# Mutations in a nanobody designed against a Priestia FAS1-like dehydratase domain-containing protein

Target sequence, possibly a single domain of the protein: MIDGKFSILITKQDVQEYANSVNEKEGIYFSEEDAKQHGFASIPLPPSMPFLFLKPKEVLFHGVVHRTQSFDYNQPLYIDTNYMCEYTFKEVKRRHGYIFYEQKLTIFSEKGNQVATCSSTLIKGERE

Starting nanobody (VHH) sequence: EVQLVESGGGLVQAGGSLRLFCAASGFKTDPIQMAWLRQAPGKRREWVADILLNGKAHYADSVKDRFTISRDNAKNTVSLQMNSLKPEDTAIYFCARPLFAVEPIDGVADGLYSYWGQGTQVTVSS

Predicted starting complex, target first:
């Protein structure tokens, strides 16, 4: 049940702007040389960055009470690399007047290998 | 503050042409990608075209060969030349910018864009 598909490409500038916005100073995000010295193929994305790839569905912008996030990586994501993303959004349960949703972003390499999964649980009041 | 403002919409007869403009302000750097989307009455908003900073453009199949997107980075404007208009092209047209370079394939066009204009109405009469 796939609710959306898109490709995405993150540039060095994108990573630098994100890193600066969260006061991340690690050299691997600013220098390809530093990244390679630390065992990366090139500048990697900070692990939480994929949560910015897609805004929640409009129906959930209003009335969301709580959100948790998790991610699972098989390998790092890198700048200047095309990734295929699959988005799913589903109601998981209703409990005590709240609706629980899961949104999930599954990220694949161009070869079709799953690279990462980024998930959020969102909670909304049932009568909002 | 980042702003996108569309203009150039109006009423036009089928087969006619119209040129839309999007003025961008408040960006610190030129956006890597700018896009046009449209929403017809009773339908989901759909992606129409996008253009990268380097000038490379992509089009939805429904408008390919009829619409041309272009950008002028010096003026911070993006335009959409619409030729051979059909009644099916009737919609509110929105200029939008994603945070990152994206290509929608299915489903989630709205969710990929962080900045939106107010939209400009295009009405194509038969």
């Amino acid at each position: 049940m796939i609710d959306g598909k898109f490709s995405i490409l993150i540039t060095k500038q994108d990573v630098q702007e994100y890193a600066n916005s969260v006061n991340e100073k690690e050299g691997i995000y600013f220098s390809e040389e530093d990244a390679k010295q630390h065992g990366f193929a090139s500048i990697p994305l900070p692990p939480s960055m994929p949560f910015l790839f897609l805004k929640p569905k409009e129906v959930l912008f209003h009335g969301v009470v709580h959100r948790t996030q998790s991610f699972d990586y098989n390998q790092p994501l890198y700048i200047d690399t095309n990734y295929m993303c699959e988005y799913t959004f589903k109601e998981v349960k209703r409990r005590h007047g709240y609706i629980f949703y899961e949104q999930k972003l599954t990220i694949f390499s161009e070869k079709g290998n799953q690279v990462a999964t980024c998930s959020s649980t969102l909670i909304k009041g049932e009568r909002e | 503050e980042v702003q996108l403002v569309e203009s150039g919409g109006g009423l036009v007869q089928a087969g006619g042409s119209l040129r839309l403009f999007c003025a961008a302000s408040g960006f610190k750097t030129d956006p890597i990608q700018m896009a046009w989307l449209r929403q017809a009455p009773g339908k989901r908003r759909e992606w129409v075209a996008d253009i990268l900073l380097n000038g490379k453009a992509h089009y939805a199949d429904s408008v390919k060969d009829r619409f041309t997107i272009s950008r002028d980075n010096a003026k911070n404007t993006v335009s959409l030349q619409m030729n051979s208009l059909k009644p099916e092209d009737t919609a509110i047209y929105f200029c939008a910018r994603p945070l990152f370079a994206v290509e929608p394939i299915d489903g989630v066009a709205d969710g990929l864009y962080s900045y939106w204009g107010q939209g400009t109405q295009v009405t194509v009469s038969s």

The site combined a target strand (Lys5 to Leu9), a largely hydrophobic patch (Ile8, Ile10, Met49, Leu52, Phe53) and a loop carrying Leu54 and Lys55. The nanobody's CDR3 ran along the strand, with backbone hydrogen bonds from Ala101 to target Leu9, Glu103 to Ser7, and Ile105 and Asp106 to Lys5. Binder Phe100 covered the patch, while Gly111 and Leu112 met the loop.

Residues are numbered sequentially along each chain, not by an antibody scheme. All structures and effects described here were computed, and none came from a binding measurement.

## G111P

G111P was predicted to be very damaging. In the starting sequence, binder Gly111 formed a backbone hydrogen bond with target Lys55, whereas the mutant could not be placed reliably on the target. Proline lacks an amide hydrogen and restricts the backbone, either of which could have disturbed this part of CDR3.

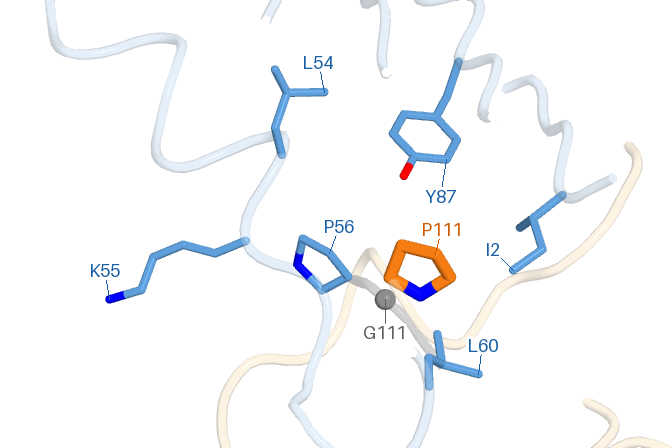
G111P near target Leu54, Lys55 and Pro56, with the old residue in gray, the new one in orange and target residues in blue. These views use one predicted model apiece and draw its polar contacts as dashes; a bond that most other predictions lack is treated as absent in the text.

## G107E+G111I

Predicted affinity was much lower for G107E+G111I. Binder Gly107 had grazed target Asp3 and Gly4, and Gly111 had bonded to Lys55. No dependable binding mode emerged. CDR3 may have needed glycine's small size or flexibility at either position.

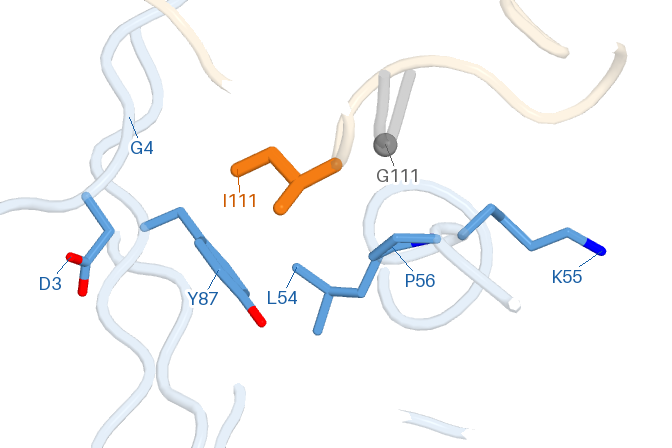
G111I, with target residues including Leu54, Lys55, Pro56 and Tyr87.

## F100W+A101L

F100W+A101L was expected to reduce affinity sharply. Binder Phe100 had rested against the hydrophobic patch and target Asp14, beside the backbone bond from Ala101 to target Leu9. Enlarging both side chains may have crowded this region, but the mutant's placement was too uncertain to show a clash.

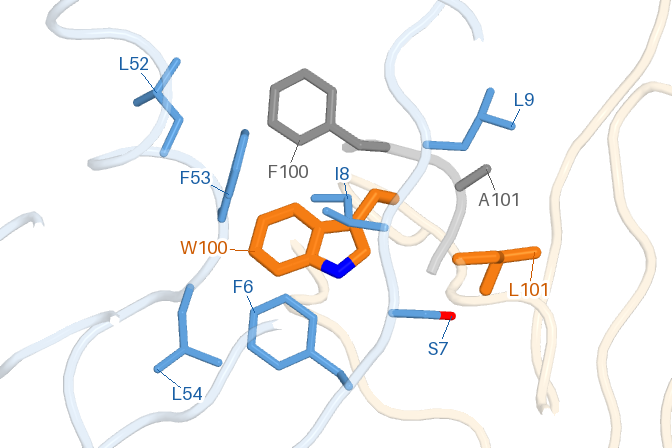
F100W+A101L laid onto the parent's pose, near target Ile8, Leu9, Leu52 and Phe53.

## G111Q+S114K

The G111Q+S114K mutant had far lower predicted affinity than the parent sequence. Binder Gln111 lay against target Lys55 and hydrogen-bonded to it, but no longer backbone to backbone. Lys114 did not keep Ser114's faint contact with Lys55, and binder Leu112 came away from target Leu54. The new contacts apparently could not replace the original fit against the loop.

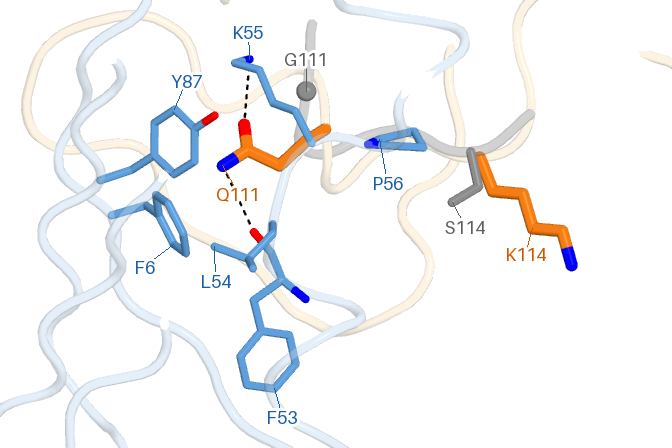
G111Q+S114K beside the target loop from Phe53 to Pro56.

## L99I+V102I

L99I+V102I was predicted to be severely damaging. Binder Leu99 had only brushed target Asp14 and Leu52, while Val102 sat against Ile8. Both mutations preserved hydrophobic character, yet no convincing complex was obtained. Side-chain shape may have mattered, though the contacts did not explain so large a loss.

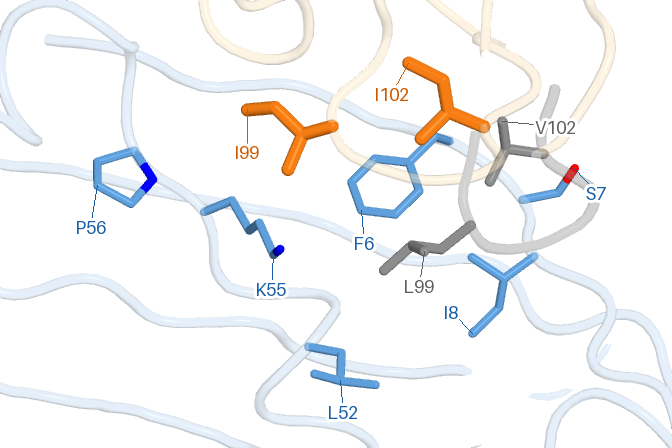
L99I+V102I, with target residues including Phe6, Ile8 and Leu52.

## E103D+V108T

A large reduction in affinity was expected from E103D+V108T. Binder Glu103 had paired with target Ser7 through the backbone, and Val108 had lightly touched Asp3, Gly4, Leu54 and Tyr87. The mutant's position was unresolved. Aspartate's low preference for strands was one possible cause, and a new hydroxyl near hydrophobic residues was another.

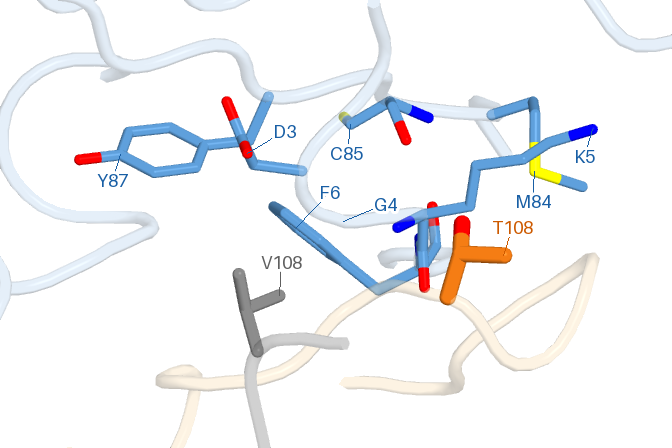
V108T superimposed on the parent's pose, near target Asp3, Gly4 and Tyr87.

## I105Y+G107R

With I105Y+G107R, predicted affinity was much lower. Besides its backbone bond, binder Ile105 had nestled against target Lys5, Phe6 and Met84, while Gly107 skimmed Asp3 and Gly4. The mutant had no trustworthy docked arrangement, perhaps because this end of the strand offered too little room for tyrosine or arginine.

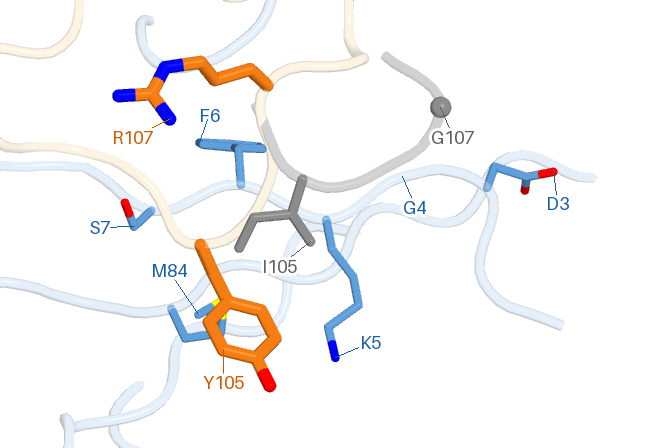
I105Y+G107R laid onto the parent's pose, with target Asp3 to Ser7 and Met84.

## A101W

A101W alone was predicted to be highly damaging. Binder Ala101 had bonded to the backbone of target Leu9, and with tryptophan there the nanobody could not be positioned with confidence. The bulky indole may have kept the two backbones from pairing.

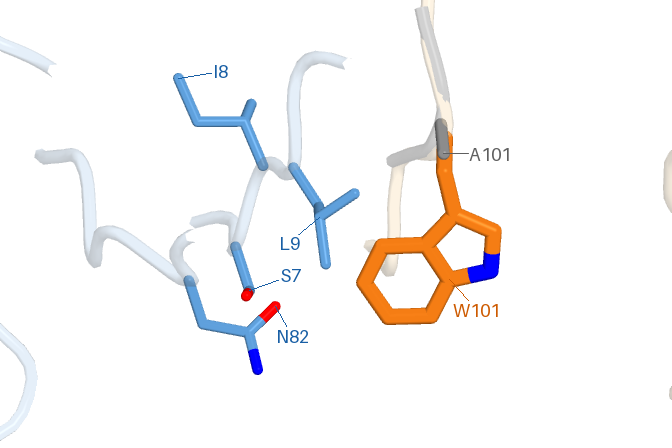
A101W beside target Ser7, Ile8, Leu9 and Asn82.

## D106E

D106E was predicted to be tolerated, with essentially unchanged affinity. Binder Glu106 kept the backbone bond to target Lys5 and also leaned against that residue. The longer side chain carried the same charge, and its added contact brought no evident benefit, so the parent sequence retained Asp106.

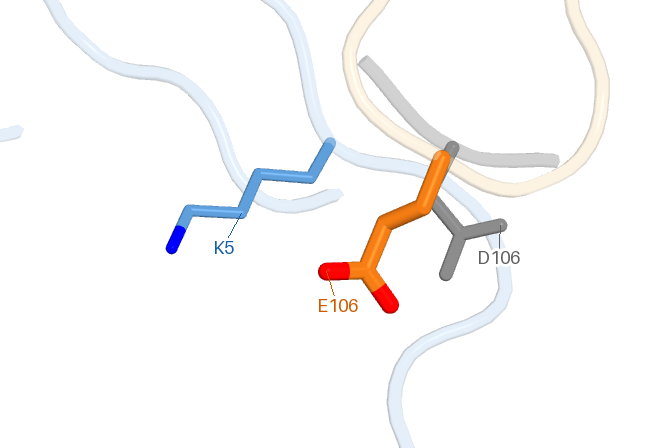
D106E next to target Lys5.

## E103L+I105Y

E103L+I105Y was expected to reduce affinity greatly. Binder Glu103 and Ile105 had paired with target Ser7 and Lys5, respectively, but the mutant gave no reliable interface. Both mutants containing Tyr105 fared badly, suggesting that its ring fitted poorly near target Phe6 and Met84, although neither isolated that mutation.

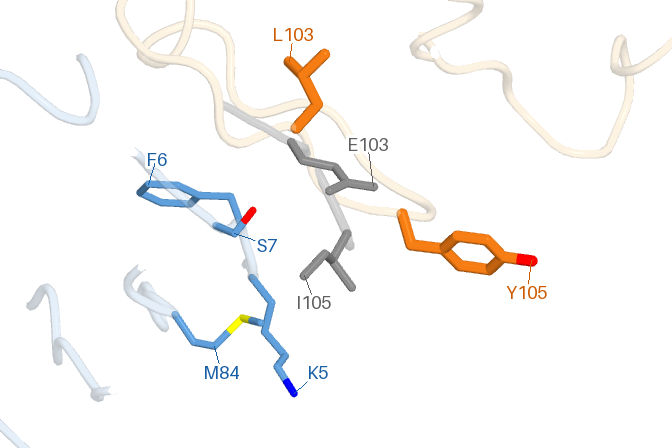
E103L+I105Y overlaid on the parent's pose, with target Lys5, Phe6, Ser7 and Met84.

## A101I+E103T

Predicted affinity was higher for A101I+E103T, which became the parent sequence. Both binder positions kept their backbone bonds, to target Leu9 and Ser7, and Ile101 added hydrophobic packing against Leu9. Isoleucine and threonine are β-branched and favor extended backbones, so they may have steadied the pairing without tryptophan's bulk. Their contributions could not be separated.

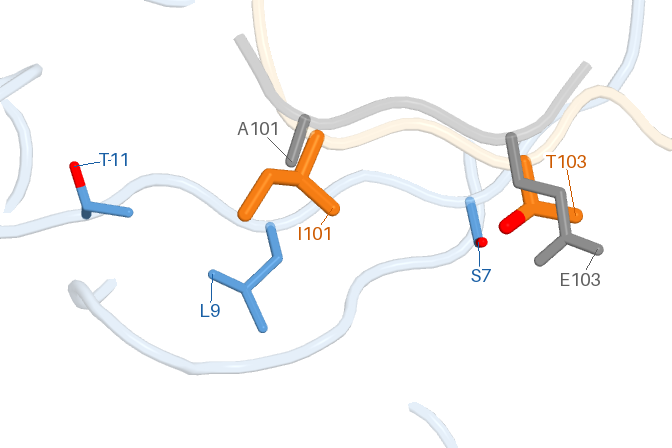
A101I+E103T alongside target Ser7, Leu9 and Thr11.

## I32H+F100Y

I32H+F100Y was expected to enhance affinity, and both mutations were carried forward. In CDR1, His32 made a glancing contact with target Gln13, where Ile32 had had no stable partner. Binder Tyr100 stayed against target Ile8, Ile10, Asp14, Met49 and Phe53 but left Leu52, and binder Val108 lost its packing against Gly4. Tyrosine's hydroxyl might suit a hydrophobic patch bordered by aspartate, but the contacts did not clearly explain the gain or assign it to either mutation.

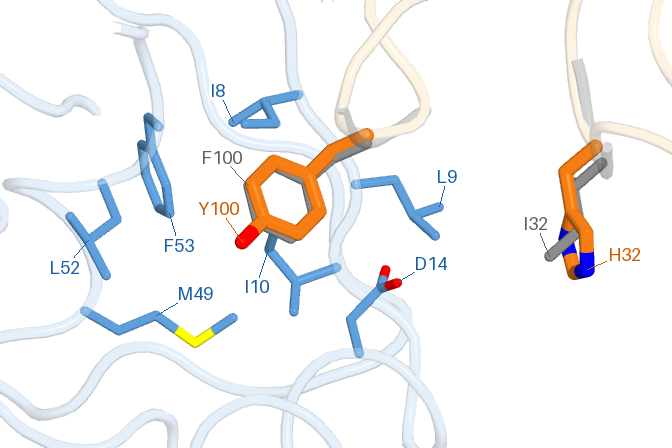
I32H+F100Y, with target residues including Ile8, Ile10, Asp14, Met49 and Phe53.

## T103I+G111T

Against the updated parent sequence, T103I+G111T was predicted to be strongly damaging. Binder Ile103 preserved the backbone bond to target Ser7, whereas Thr111 lost the bond to Lys55 and rested on Pro56. Elsewhere, binder His32 and Tyr100 gained packing against target Thr11 and Leu52, respectively, while Leu99 parted from Leu54. The lost backbone bond seemed the likeliest cause, though T103I could have contributed.

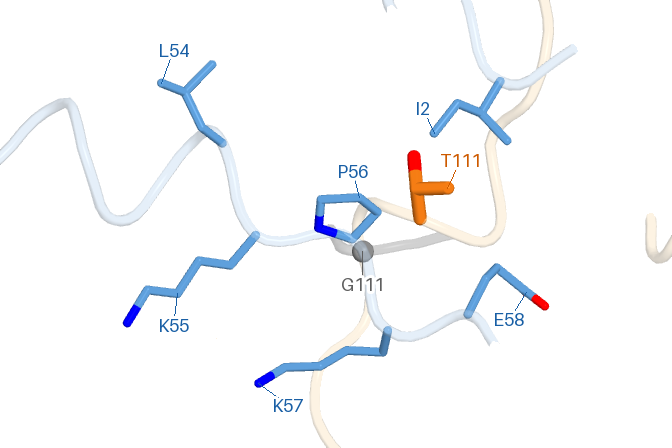
G111T beside the target segment from Leu54 to Glu58.

## G111E+L112W

G111E+L112W gave far lower predicted affinity. Binder Glu111 contacted target Pro56 and Lys57 instead of bonding to Lys55. Trp112 kept leucine's contact with target Phe6 but exchanged Leu54 for Phe53. Binder Leu99 also lost Leu54, while Val102 gained Phe6. The larger residues appeared to shift CDR3 into a poorer fit along the target loop.

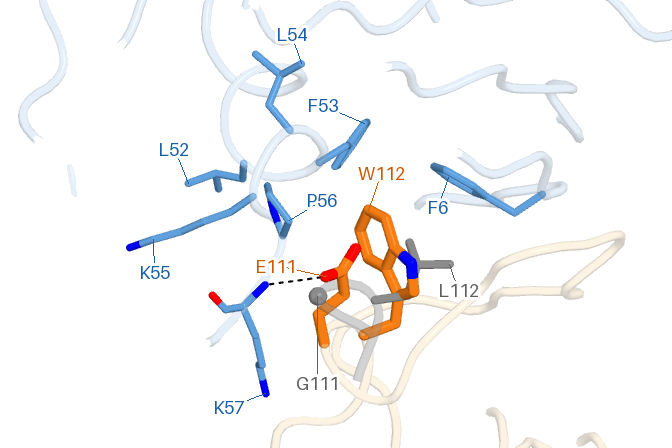
G111E+L112W, with target Phe6 and Leu52 to Lys57.

## A109P

A109P was predicted to be advantageous and was kept. Binder Ala109 had made only marginal contact with target Leu54 and Tyr87, whereas Pro109 settled against both, as well as Gly4 and Phe6. Binder Ile105 and Asp106 gained packing against target Ser7 and Lys5, respectively, although Leu99 lost Leu54. The proline ring probably filled space between the target's strand and loop, and may also have stiffened CDR3 in a suitable shape.

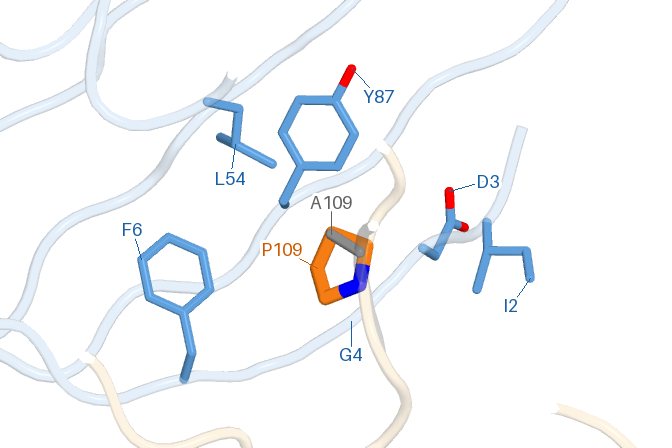
A109P among target Gly4, Phe6, Leu54 and Tyr87.

## I32H+F100Y+A101I+E103T+A109P

The best design combined these five mutations, with a confidently modelled interface and much higher predicted affinity than the starting nanobody.

Final sequence: EVQLVESGGGLVQAGGSLRLFCAASGFKTDPHQMAWLRQAPGKRREWVADILLNGKAHYADSVKDRFTISRDNAKNTVSLQMNSLKPEDTAIYFCARPLYIVTPIDGVPDGLYSYWGQGTQVTVSS

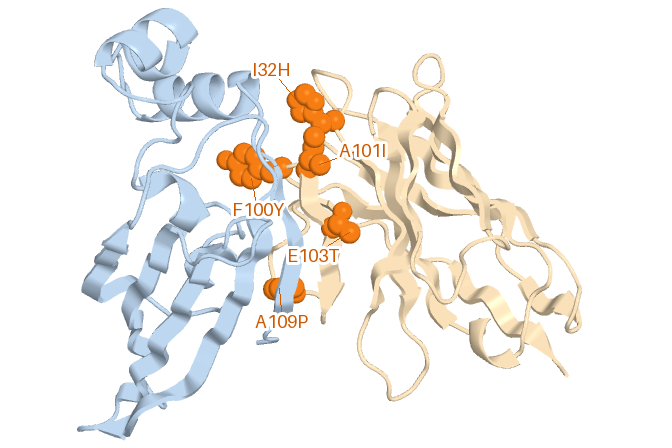
The whole final complex, with the target in pale blue, the nanobody in pale orange and the mutated side chains as orange spheres.

## What the predictions favored

The predictions favored a CDR3 that paired with the target's Lys5 to Leu9 strand through the backbone of binder positions 101, 103, 105 and 106. The β-branched Ile101, Val102, Thr103 and Ile105 suited this stretch, and position 106 accepted either aspartate or glutamate.

Hydrophobic packing flanked the pairing. The preferred binder had tyrosine at 100, where phenylalanine also fitted, over target Ile8, Ile10, Met49 and Phe53. Pro109 and Leu112 lay against target Phe6 and Leu54, and neighboring Asp110 reached Met1. Only the benefit of Pro109 was shown by a single mutation.

The predictions also favored keeping binder Gly111 and its backbone bond to target Lys55. Every mutant that replaced it was far worse, although only proline was tried alone. Tryptophan at 101 was the other clear choice to avoid. Tryptophan at 100 or 112, tyrosine at 105, large charged residues at 107, and even the conservative L99I+V102I and E103D+V108T were disfavored too, but that evidence came only from paired mutations.